Fitting a nanobody to an arginine-rich patch on a UPF0235 protein

A surface crowded with arginine and lysine poses an awkward chemical problem. Its charged side chains are flexible and comfortable in water, so a binder has to compensate for holding them still and displacing that water. The site here, on UPF0235 protein EVA20_04915 from Actinomycetota, mixes such residues with a histidine, a little nonpolar surface and a loop of small residues.

The target sequence is: MVTTAREQRIQRNGFYHDRVPEFTITVRAKPGASRPRIGGAHGEPPELIVAVRETAASGRANAAIETAIATEFGIPPSMVDIRAGHAGRQKTVALYVPDGAAAQATLDRLLASGDD

The starting nanobody (VHH) is: QVQLVESGGGSVQAGGSLRLSCAASGKTHSIKQMGWFRQAPGKEREGVAALYTDDGSTYYADSVKGRFTVSLDNAKNTVYLQMNSLKPEDTALYYCAADDVESIDPLNPEGYDYWGQGTQVTVSA

In silico complex, binder last:
């Protein structure tokens, strides 16, 4: 088990992430969406909208969410971990990224990219 | 951060009509679908009518087709449900709902994050 600071070793898909900083985001999941997307903000404070075609009932929505996030942040899916909210629409997601400032800039662009 | 307030519920005899209103406020520009749902005592919440805000496409439960009409007034951010030829089976608590994302099935309540408090419709025989 990972036991110390947020840079602690995390076992995910058989891979350890102990040298990569953690960047945590809050996501608003939209399963069963007619058009997949990642972008826009839900709520205050803002949660990043992640819409996937997979339904919650199918059991495949969480994996699709991780893949969508990974693609947009330019990291492998093994570097994305839903840490809380597996059964809910609000999810806490850890990204293991070398450059937290770059990750924050990506998040800010995605939050601002709503349908306006 | 979107608030929905329903009005227009009440009691009516079978064959009558009612018009429900749902006023949306807050960050309404992001809303992509709105719908009406209902729940009778002891039953699951079910979709009644819904629309997508971008193109106005409408969807209806089979049990209300031809009797109910959903519509949107964009200027007032208000969705309406015109209910005609009401039956006792239509008796329920009616909820307005909205979401920032279009669902494949807009009559499925799981596709909606924003909900109103509900307005009661009672249809007597």

Both the structures and the outcomes described here are computational predictions about the interface, not measurements. Residues are numbered sequentially along each chain, with no antibody numbering scheme.

The nanobody begins by engaging mostly through CDR3, its third hypervariable loop. Its Asp99 and Asp113 form salt bridges, its stretch from Val101 to Ile104 runs beside the target's Gly32 to Ser34 loop, and its Tyr114 rests against target His42. Each variant makes substitutions in the best nanobody so far, called the reference, and replaces it only if predicted to improve on it.

D99K+D113N is predicted to be very harmful. In the reference, binder Asp99 pairs with target Lys30, and binder Asp113 with target Arg28, Lys30 and Arg89. With one charge reversed and the other neutralized, the nanobody has no reliable placement on the target. Lost electrostatic attraction is a likely cause, though neither substitution can be singled out.

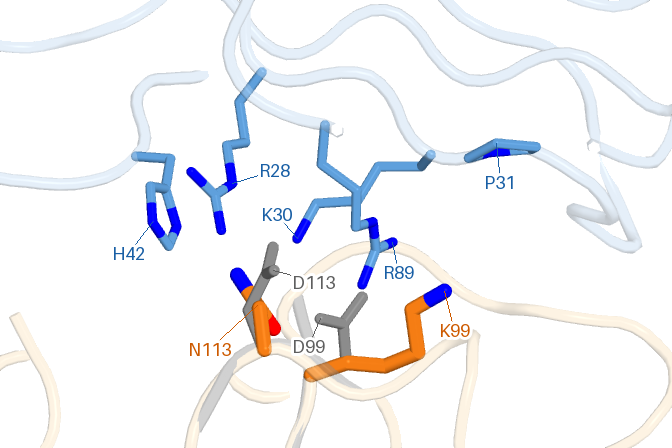
D99K+D113N is laid onto the reference pose near target Arg28, Lys30 and Arg89, with old side chains gray, new ones orange and target residues blue. Here and below, any dashes link polar atoms that lie close in one sampled model; the discussion ignores those that don't recur across predictions.

Predicted affinity is also far lower for D113N+Y114F. Asparagine lacks the charge behind the salt bridges of binder Asp113, and phenylalanine lacks the hydroxyl that binder Tyr114 offers to target His42. Both preserve shape well, yet no convincing bound arrangement emerges, which suggests that polar chemistry matters at this end of CDR3.

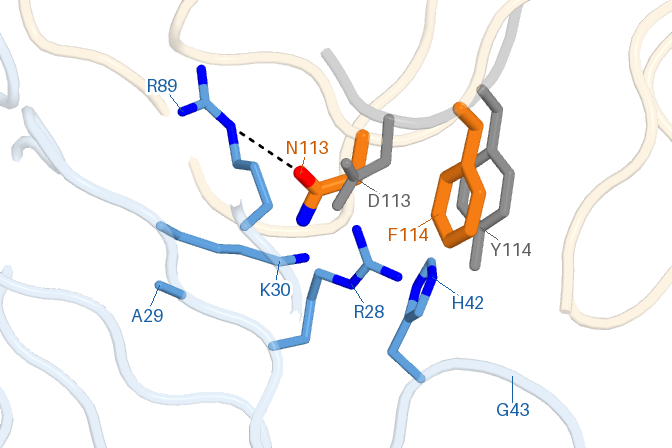
D113N+Y114F is shown with target Arg28, Lys30, His42 and Arg89.

E102T is predicted to be harmless, with no gain that would carry it forward. Threonine keeps the backbone hydrogen bonds to target Ser34 and adds a side-chain bond to it. Elsewhere, binder Asp100 gains a salt bridge to target Lys30, while binder Val101 slips off target Ala33 and Ala51. These shifts may roughly cancel.

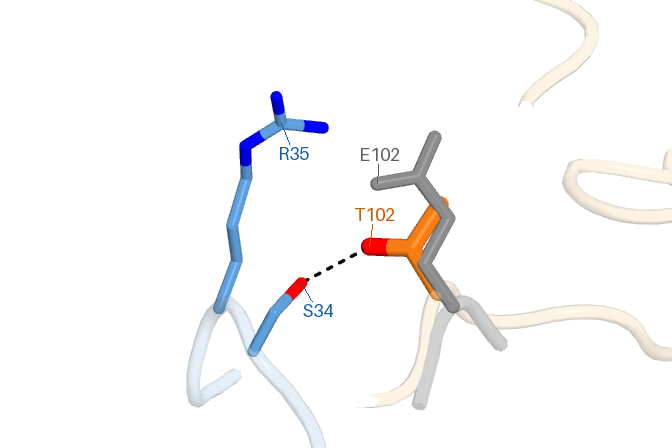
E102T appears beside target Ser34 and Arg35.

With V101F+I104Y, predicted affinity is much lower. The phenylalanine gives up target Ala33 and reaches Arg37 and Ile49, while the tyrosine trades packing against target Gly32 for packing and a hydrogen bond with Arg53. Binder Asp100 gains a salt bridge to target Lys30, but binder Tyr114 loses its hydrogen bond to target His42. The bulky rings may disturb how CDR3 sits, despite finding new partners.

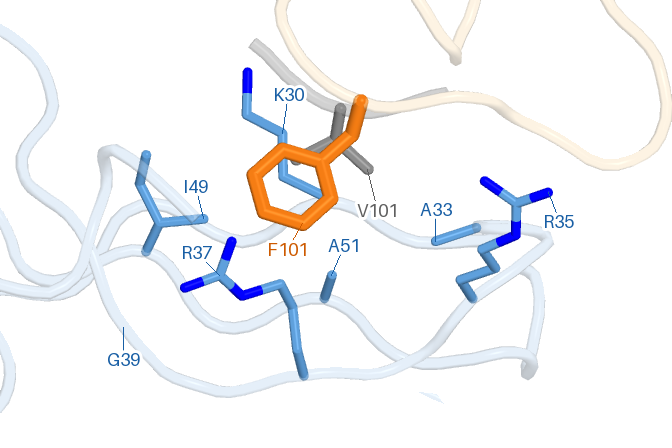
V101F is shown among target Lys30, Ala33, Arg37, Ile49 and Ala51.

V101H+Y112Q is predicted to do serious harm. Binder Val101 normally nestles against target Lys30, Ala33 and Ala51, whereas binder Tyr112 only grazes target Arg89. A larger, polar histidine may suit the valine's niche poorly, but the variant's placement is too uncertain to show this, and the glutamine could contribute.

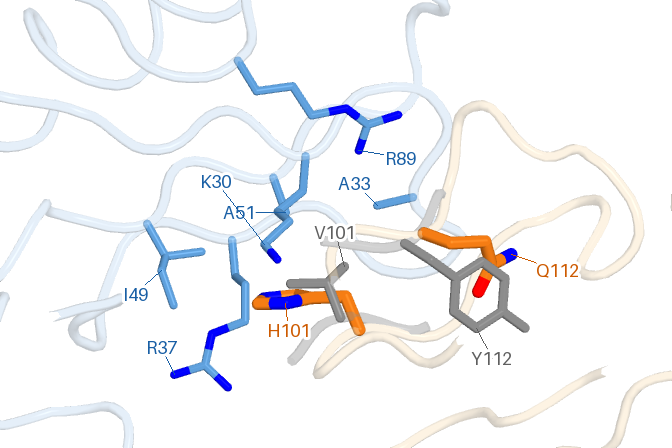
V101H+Y112Q is drawn with target Lys30, Ala33, Ala51 and Arg89.

E102D lowers predicted affinity. The shorter acid retains the backbone hydrogen bonds to target Ser34 and even adds a salt bridge to target Arg35. The contacts do not explain the loss, and they show that a new ion pair is no guarantee of improvement.

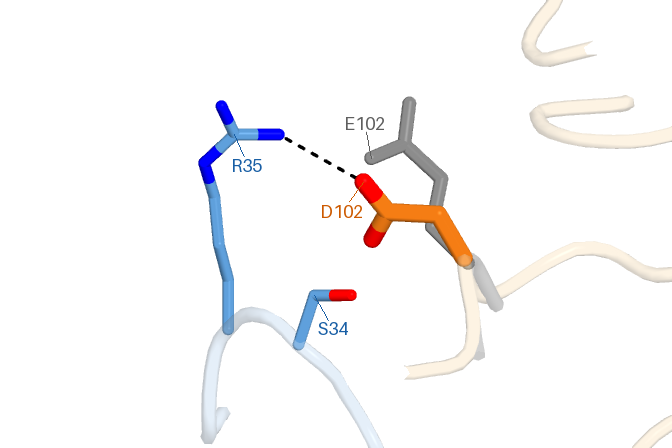
E102D sits next to target Ser34 and Arg35.

For D99Q+D100T, the predicted effect is strongly harmful. Binder Asp99 has a salt bridge to target Lys30 in the reference, while binder Asp100 lies at the fringe of target Arg37, Ala41, His42 and Ile49. Without these neighbouring acids no dependable complex is predicted, consistent with a need for negative charge near the lysine.

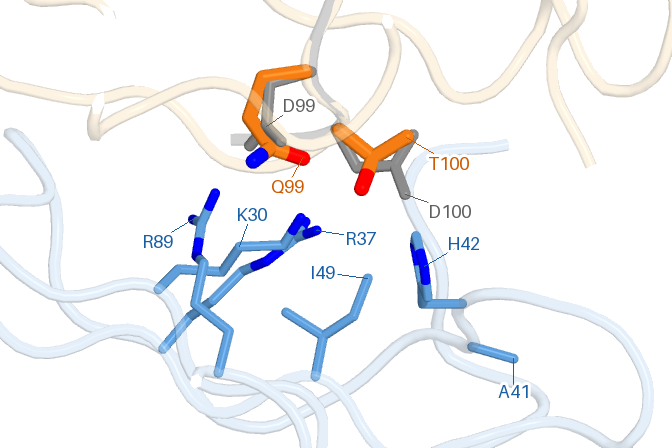
D99Q+D100T is overlaid on the reference pose near target Lys30, Arg37, His42 and Ile49.

Y112F+Y114H leaves predicted affinity about the same, so the starting design remains the reference. Binder Phe112 has no consistent partner, and binder His114 only brushes target His42, where the tyrosine packs and hydrogen bonds. Both hydroxyls therefore seem dispensable, which points toward D113N as the likelier problem in D113N+Y114F.

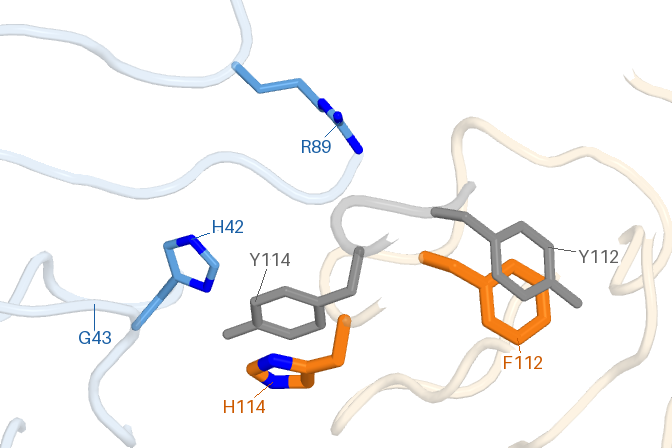
Y112F+Y114H is shown with target His42, Gly43 and Arg89.

I104K+G111E is predicted to be helpful and becomes the new reference. Binder Lys104 keeps the isoleucine's backbone bond to target Gly32 and its packing along that loop, and adds a hydrogen bond to the backbone of target Arg53. Lysine can do both jobs because its amine sits on a long hydrocarbon stem. Binder Glu111 forms a salt bridge with target Arg89, which the glycine scarcely reaches. Meanwhile, binder Asp113 loses its bridge to that arginine, and binder Glu102 gains one to target Arg35. The benefit could come from either substitution or both.

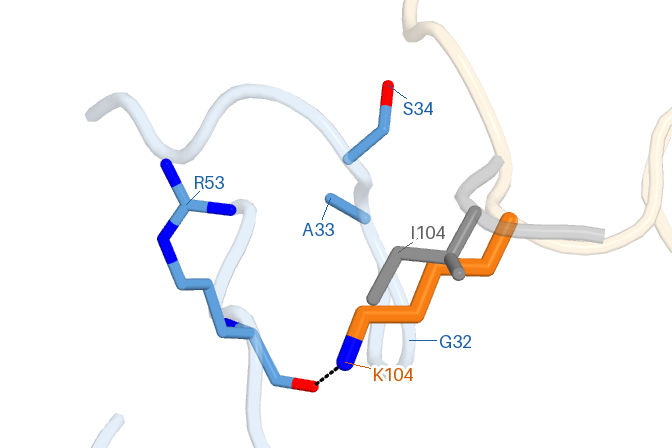
I104K is shown beside target Gly32, Ala33, Ser34 and Arg53.

Against this new reference, E102Q+K104R has lower predicted affinity. The glutamine holds on to target Ser34 but cannot form the salt bridge with target Arg35. The arginine lies against target Arg53 without bonding to its backbone, and stops packing against target Gly32 and Ala33. Either set of losses could account for the decline.

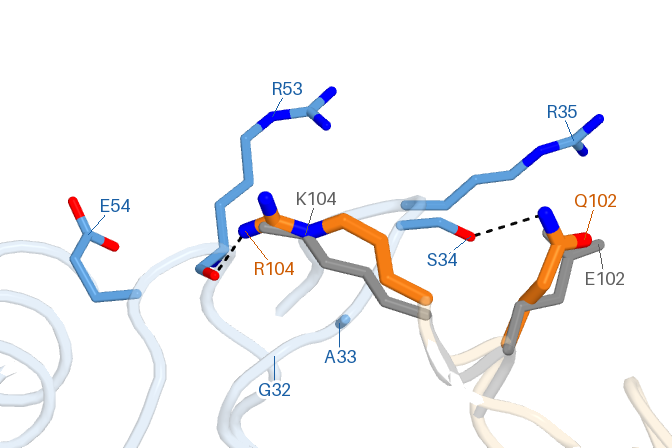
E102Q+K104R appears with the target's Gly32 to Arg35 segment and Arg53.

D100W+E102Q is predicted to be highly harmful. Binder Asp100 now makes a backbone hydrogen bond with target Arg37 and touches target Ile49, and tryptophan keeps only the latter contact. The salt bridge to target Arg35 disappears again, and binder Gln1 lets go of target Gly43. That distant loss hints that the nanobody shifts, perhaps to accommodate the large ring.

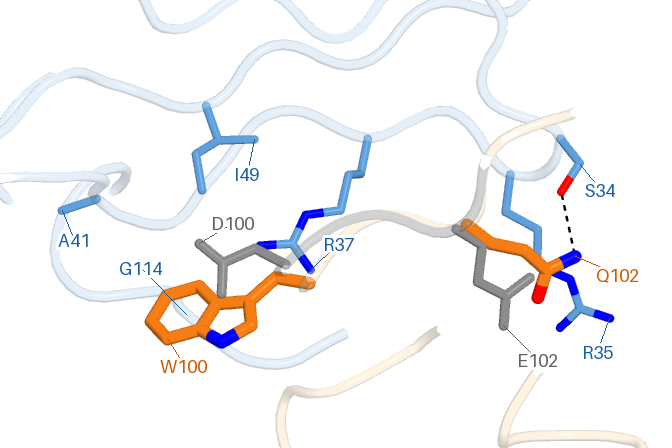
D100W+E102Q is drawn with target Ser34, Arg35, Arg37 and Ile49.

K104D+D105E sends predicted affinity far lower. Binder Asp104 touches only target Ser34, giving up the lysine's hydrogen bonds to target Gly32 and Arg53 and much of its packing. Binder position 105 has no lasting contact with either acid. Aspartate is probably too short and polar to lie along this loop, even on a site so rich in positive charge.

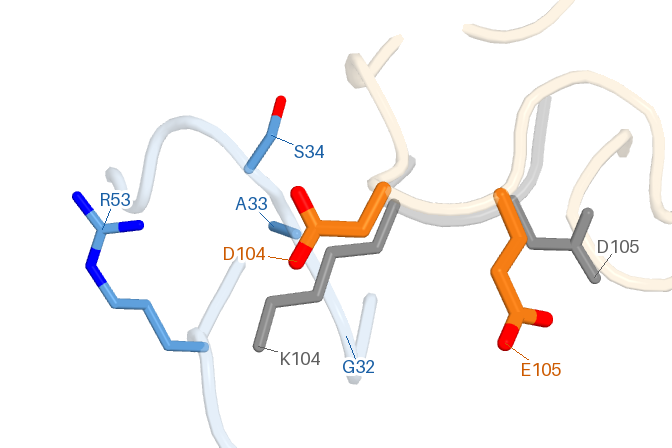
K104D+D105E is shown near target Gly32, Ala33, Ser34 and Arg53.

The prediction for D99P+E102D is severely harmful, and the variant settles into no clear binding mode. Proline removes the binder carboxylate that pairs with target Lys30 and also restricts the CDR3 backbone. Since E102D is unfavourable by itself in the starting design, the proline may not be solely responsible.

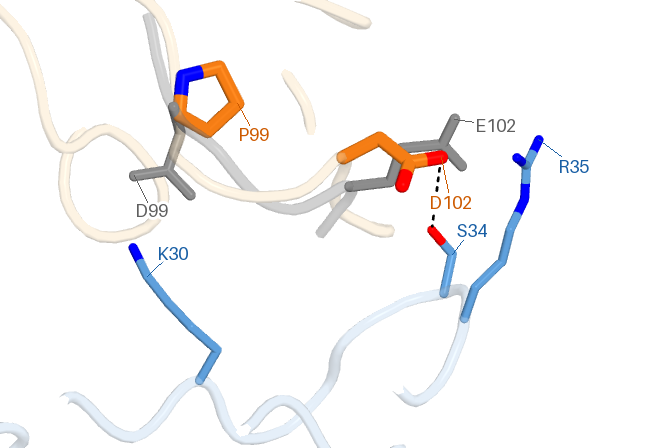
D99P+E102D appears with target Lys30, Ser34 and Arg35.

Y52H+D113Y gives much lower predicted affinity. Binder Tyr52, in CDR2, merely skims target Ser34, whereas binder Asp113 pairs with target Arg28 and Lys30 and hydrogen bonds to target His42. The variant cannot be positioned with confidence. Replacing a well-connected acid with a neutral ring is the more plausible cause, though it is not tested alone.

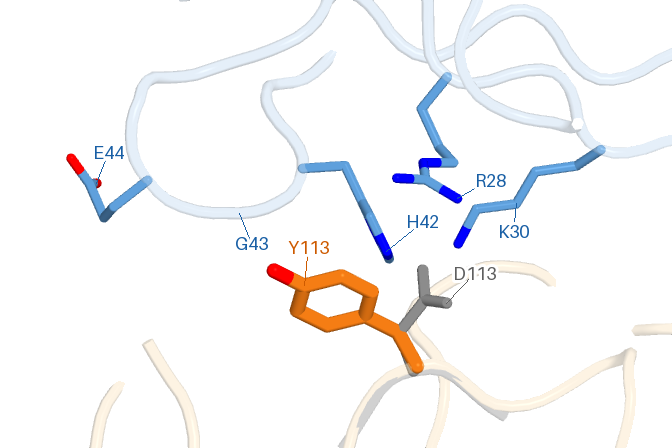
D113Y is shown among target Arg28, Lys30 and His42.

Predicted affinity is higher with D100E, which is carried into the reference. The glutamate keeps the backbone bond with target Arg37 and the contact with target Ile49, while adding a salt bridge to target Lys30 and both packing and a hydrogen bond with target His42. Binder Lys104 also settles against target Arg53. As the charge is unchanged, the gain probably comes from the reach of an extra methylene group.

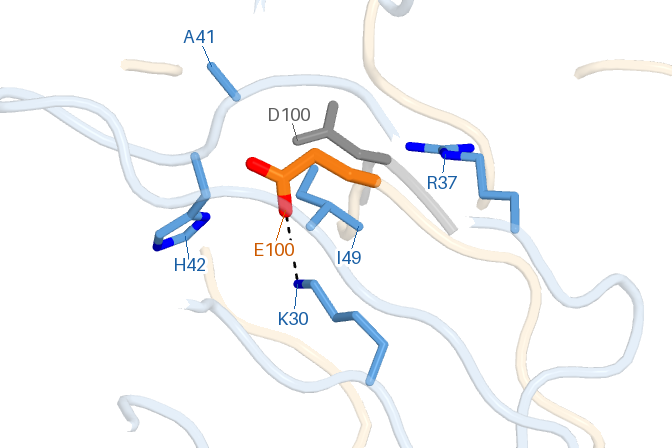
D100E is drawn with target Lys30, Arg37, His42 and Ile49.

E110D+E111D is predicted to help, and both substitutions join the reference. Binder position 110 goes from a glancing contact with target Arg89 to a backbone hydrogen bond, while position 111 gives up its salt bridge to that arginine. Binder Asp99 and Glu100 gain packing against target Lys30, and binder Glu102 loses a side-chain bond to target Ser34. A snugger fit around the lysine may outweigh the losses, but the contacts do not settle the matter.

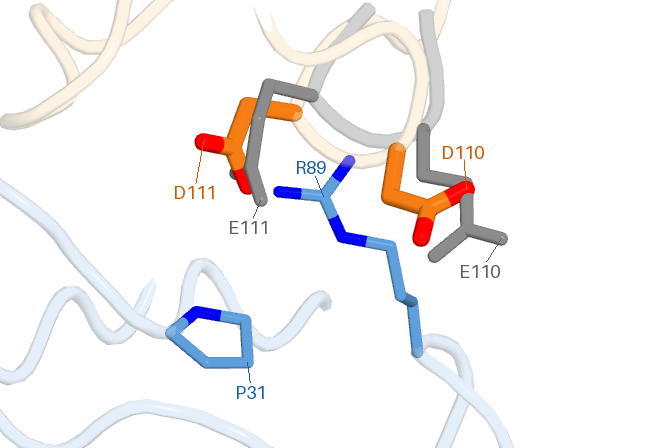
E110D+E111D is shown beside target Pro31 and Arg89.

K27R+E100I is predicted to be harmful. The isoleucine retains the contacts with target Arg37 and Ile49 but loses those with target Lys30 and His42. In CDR1, the arginine drops the hydrogen bond that binder Lys27 makes to the backbone of target Ala41. Binder Asp113 also loses a salt bridge to target Arg89 that the reference has regained. New contacts with target Ser34 apparently fail to compensate.

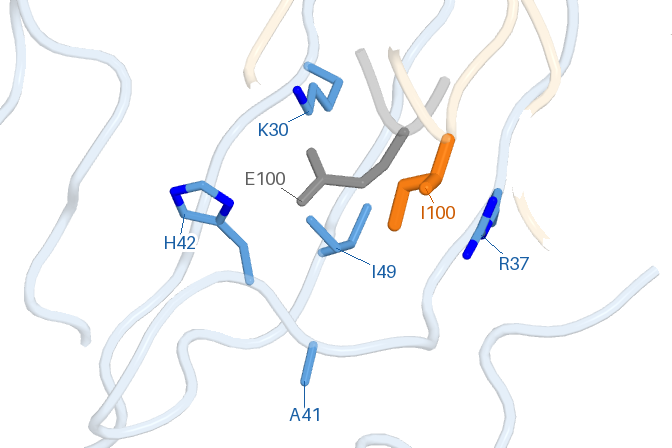
E100I appears among target Lys30, Arg37, His42 and Ile49.

The best design overall carries D100E+I104K+E110D+G111D, with a confidently modelled interface and far higher predicted affinity than the start. Its sequence is: QVQLVESGGGSVQAGGSLRLSCAASGKTHSIKQMGWFRQAPGKEREGVAALYTDDGSTYYADSVKGRFTVSLDNAKNTVYLQMNSLKPEDTALYYCAADEVESKDPLNPDDYDYWGQGTQVTVSA

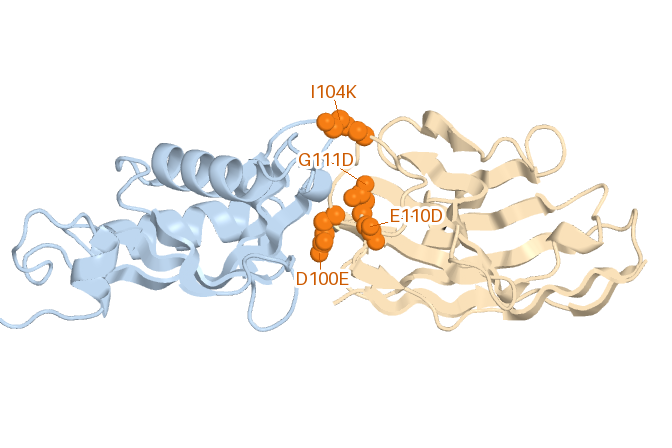
The whole final complex has the target in pale blue and the binder in pale orange, with side chains that differ from the start as orange spheres.

The predictions favor a binder that places acids precisely around target Lys30. Binder Asp99 and Glu100 both pair with it, and binder Asp113 links it with target Arg28 and Arg89. Glutamate at 100 is the only improvement isolated by a single substitution. Every variant lacking Asp99 or Asp113 fares very poorly, although each also carries another change.

Along the target's Gly32 to Ser34 loop, the favored binder combines backbone hydrogen bonds with a compact nonpolar valine at 101, glutamate over aspartate at 102, and a lysine at 104 that both packs and reaches the backbone of target Arg53. Threonine at 102 is tolerated in the starting design. Near target Arg89, aspartates at binder positions 110 and 111 do better as a pair than glutamates, while the tyrosines at 112 and 114 appear replaceable by other rings.

The predictions argue against stripping charge from the binder's acidic cluster and, on the evidence of paired substitutions, against bulky rings at 100, 101 and 104 or a short acid at 104. Negative charge appears to pay only where its position and side-chain length suit the target.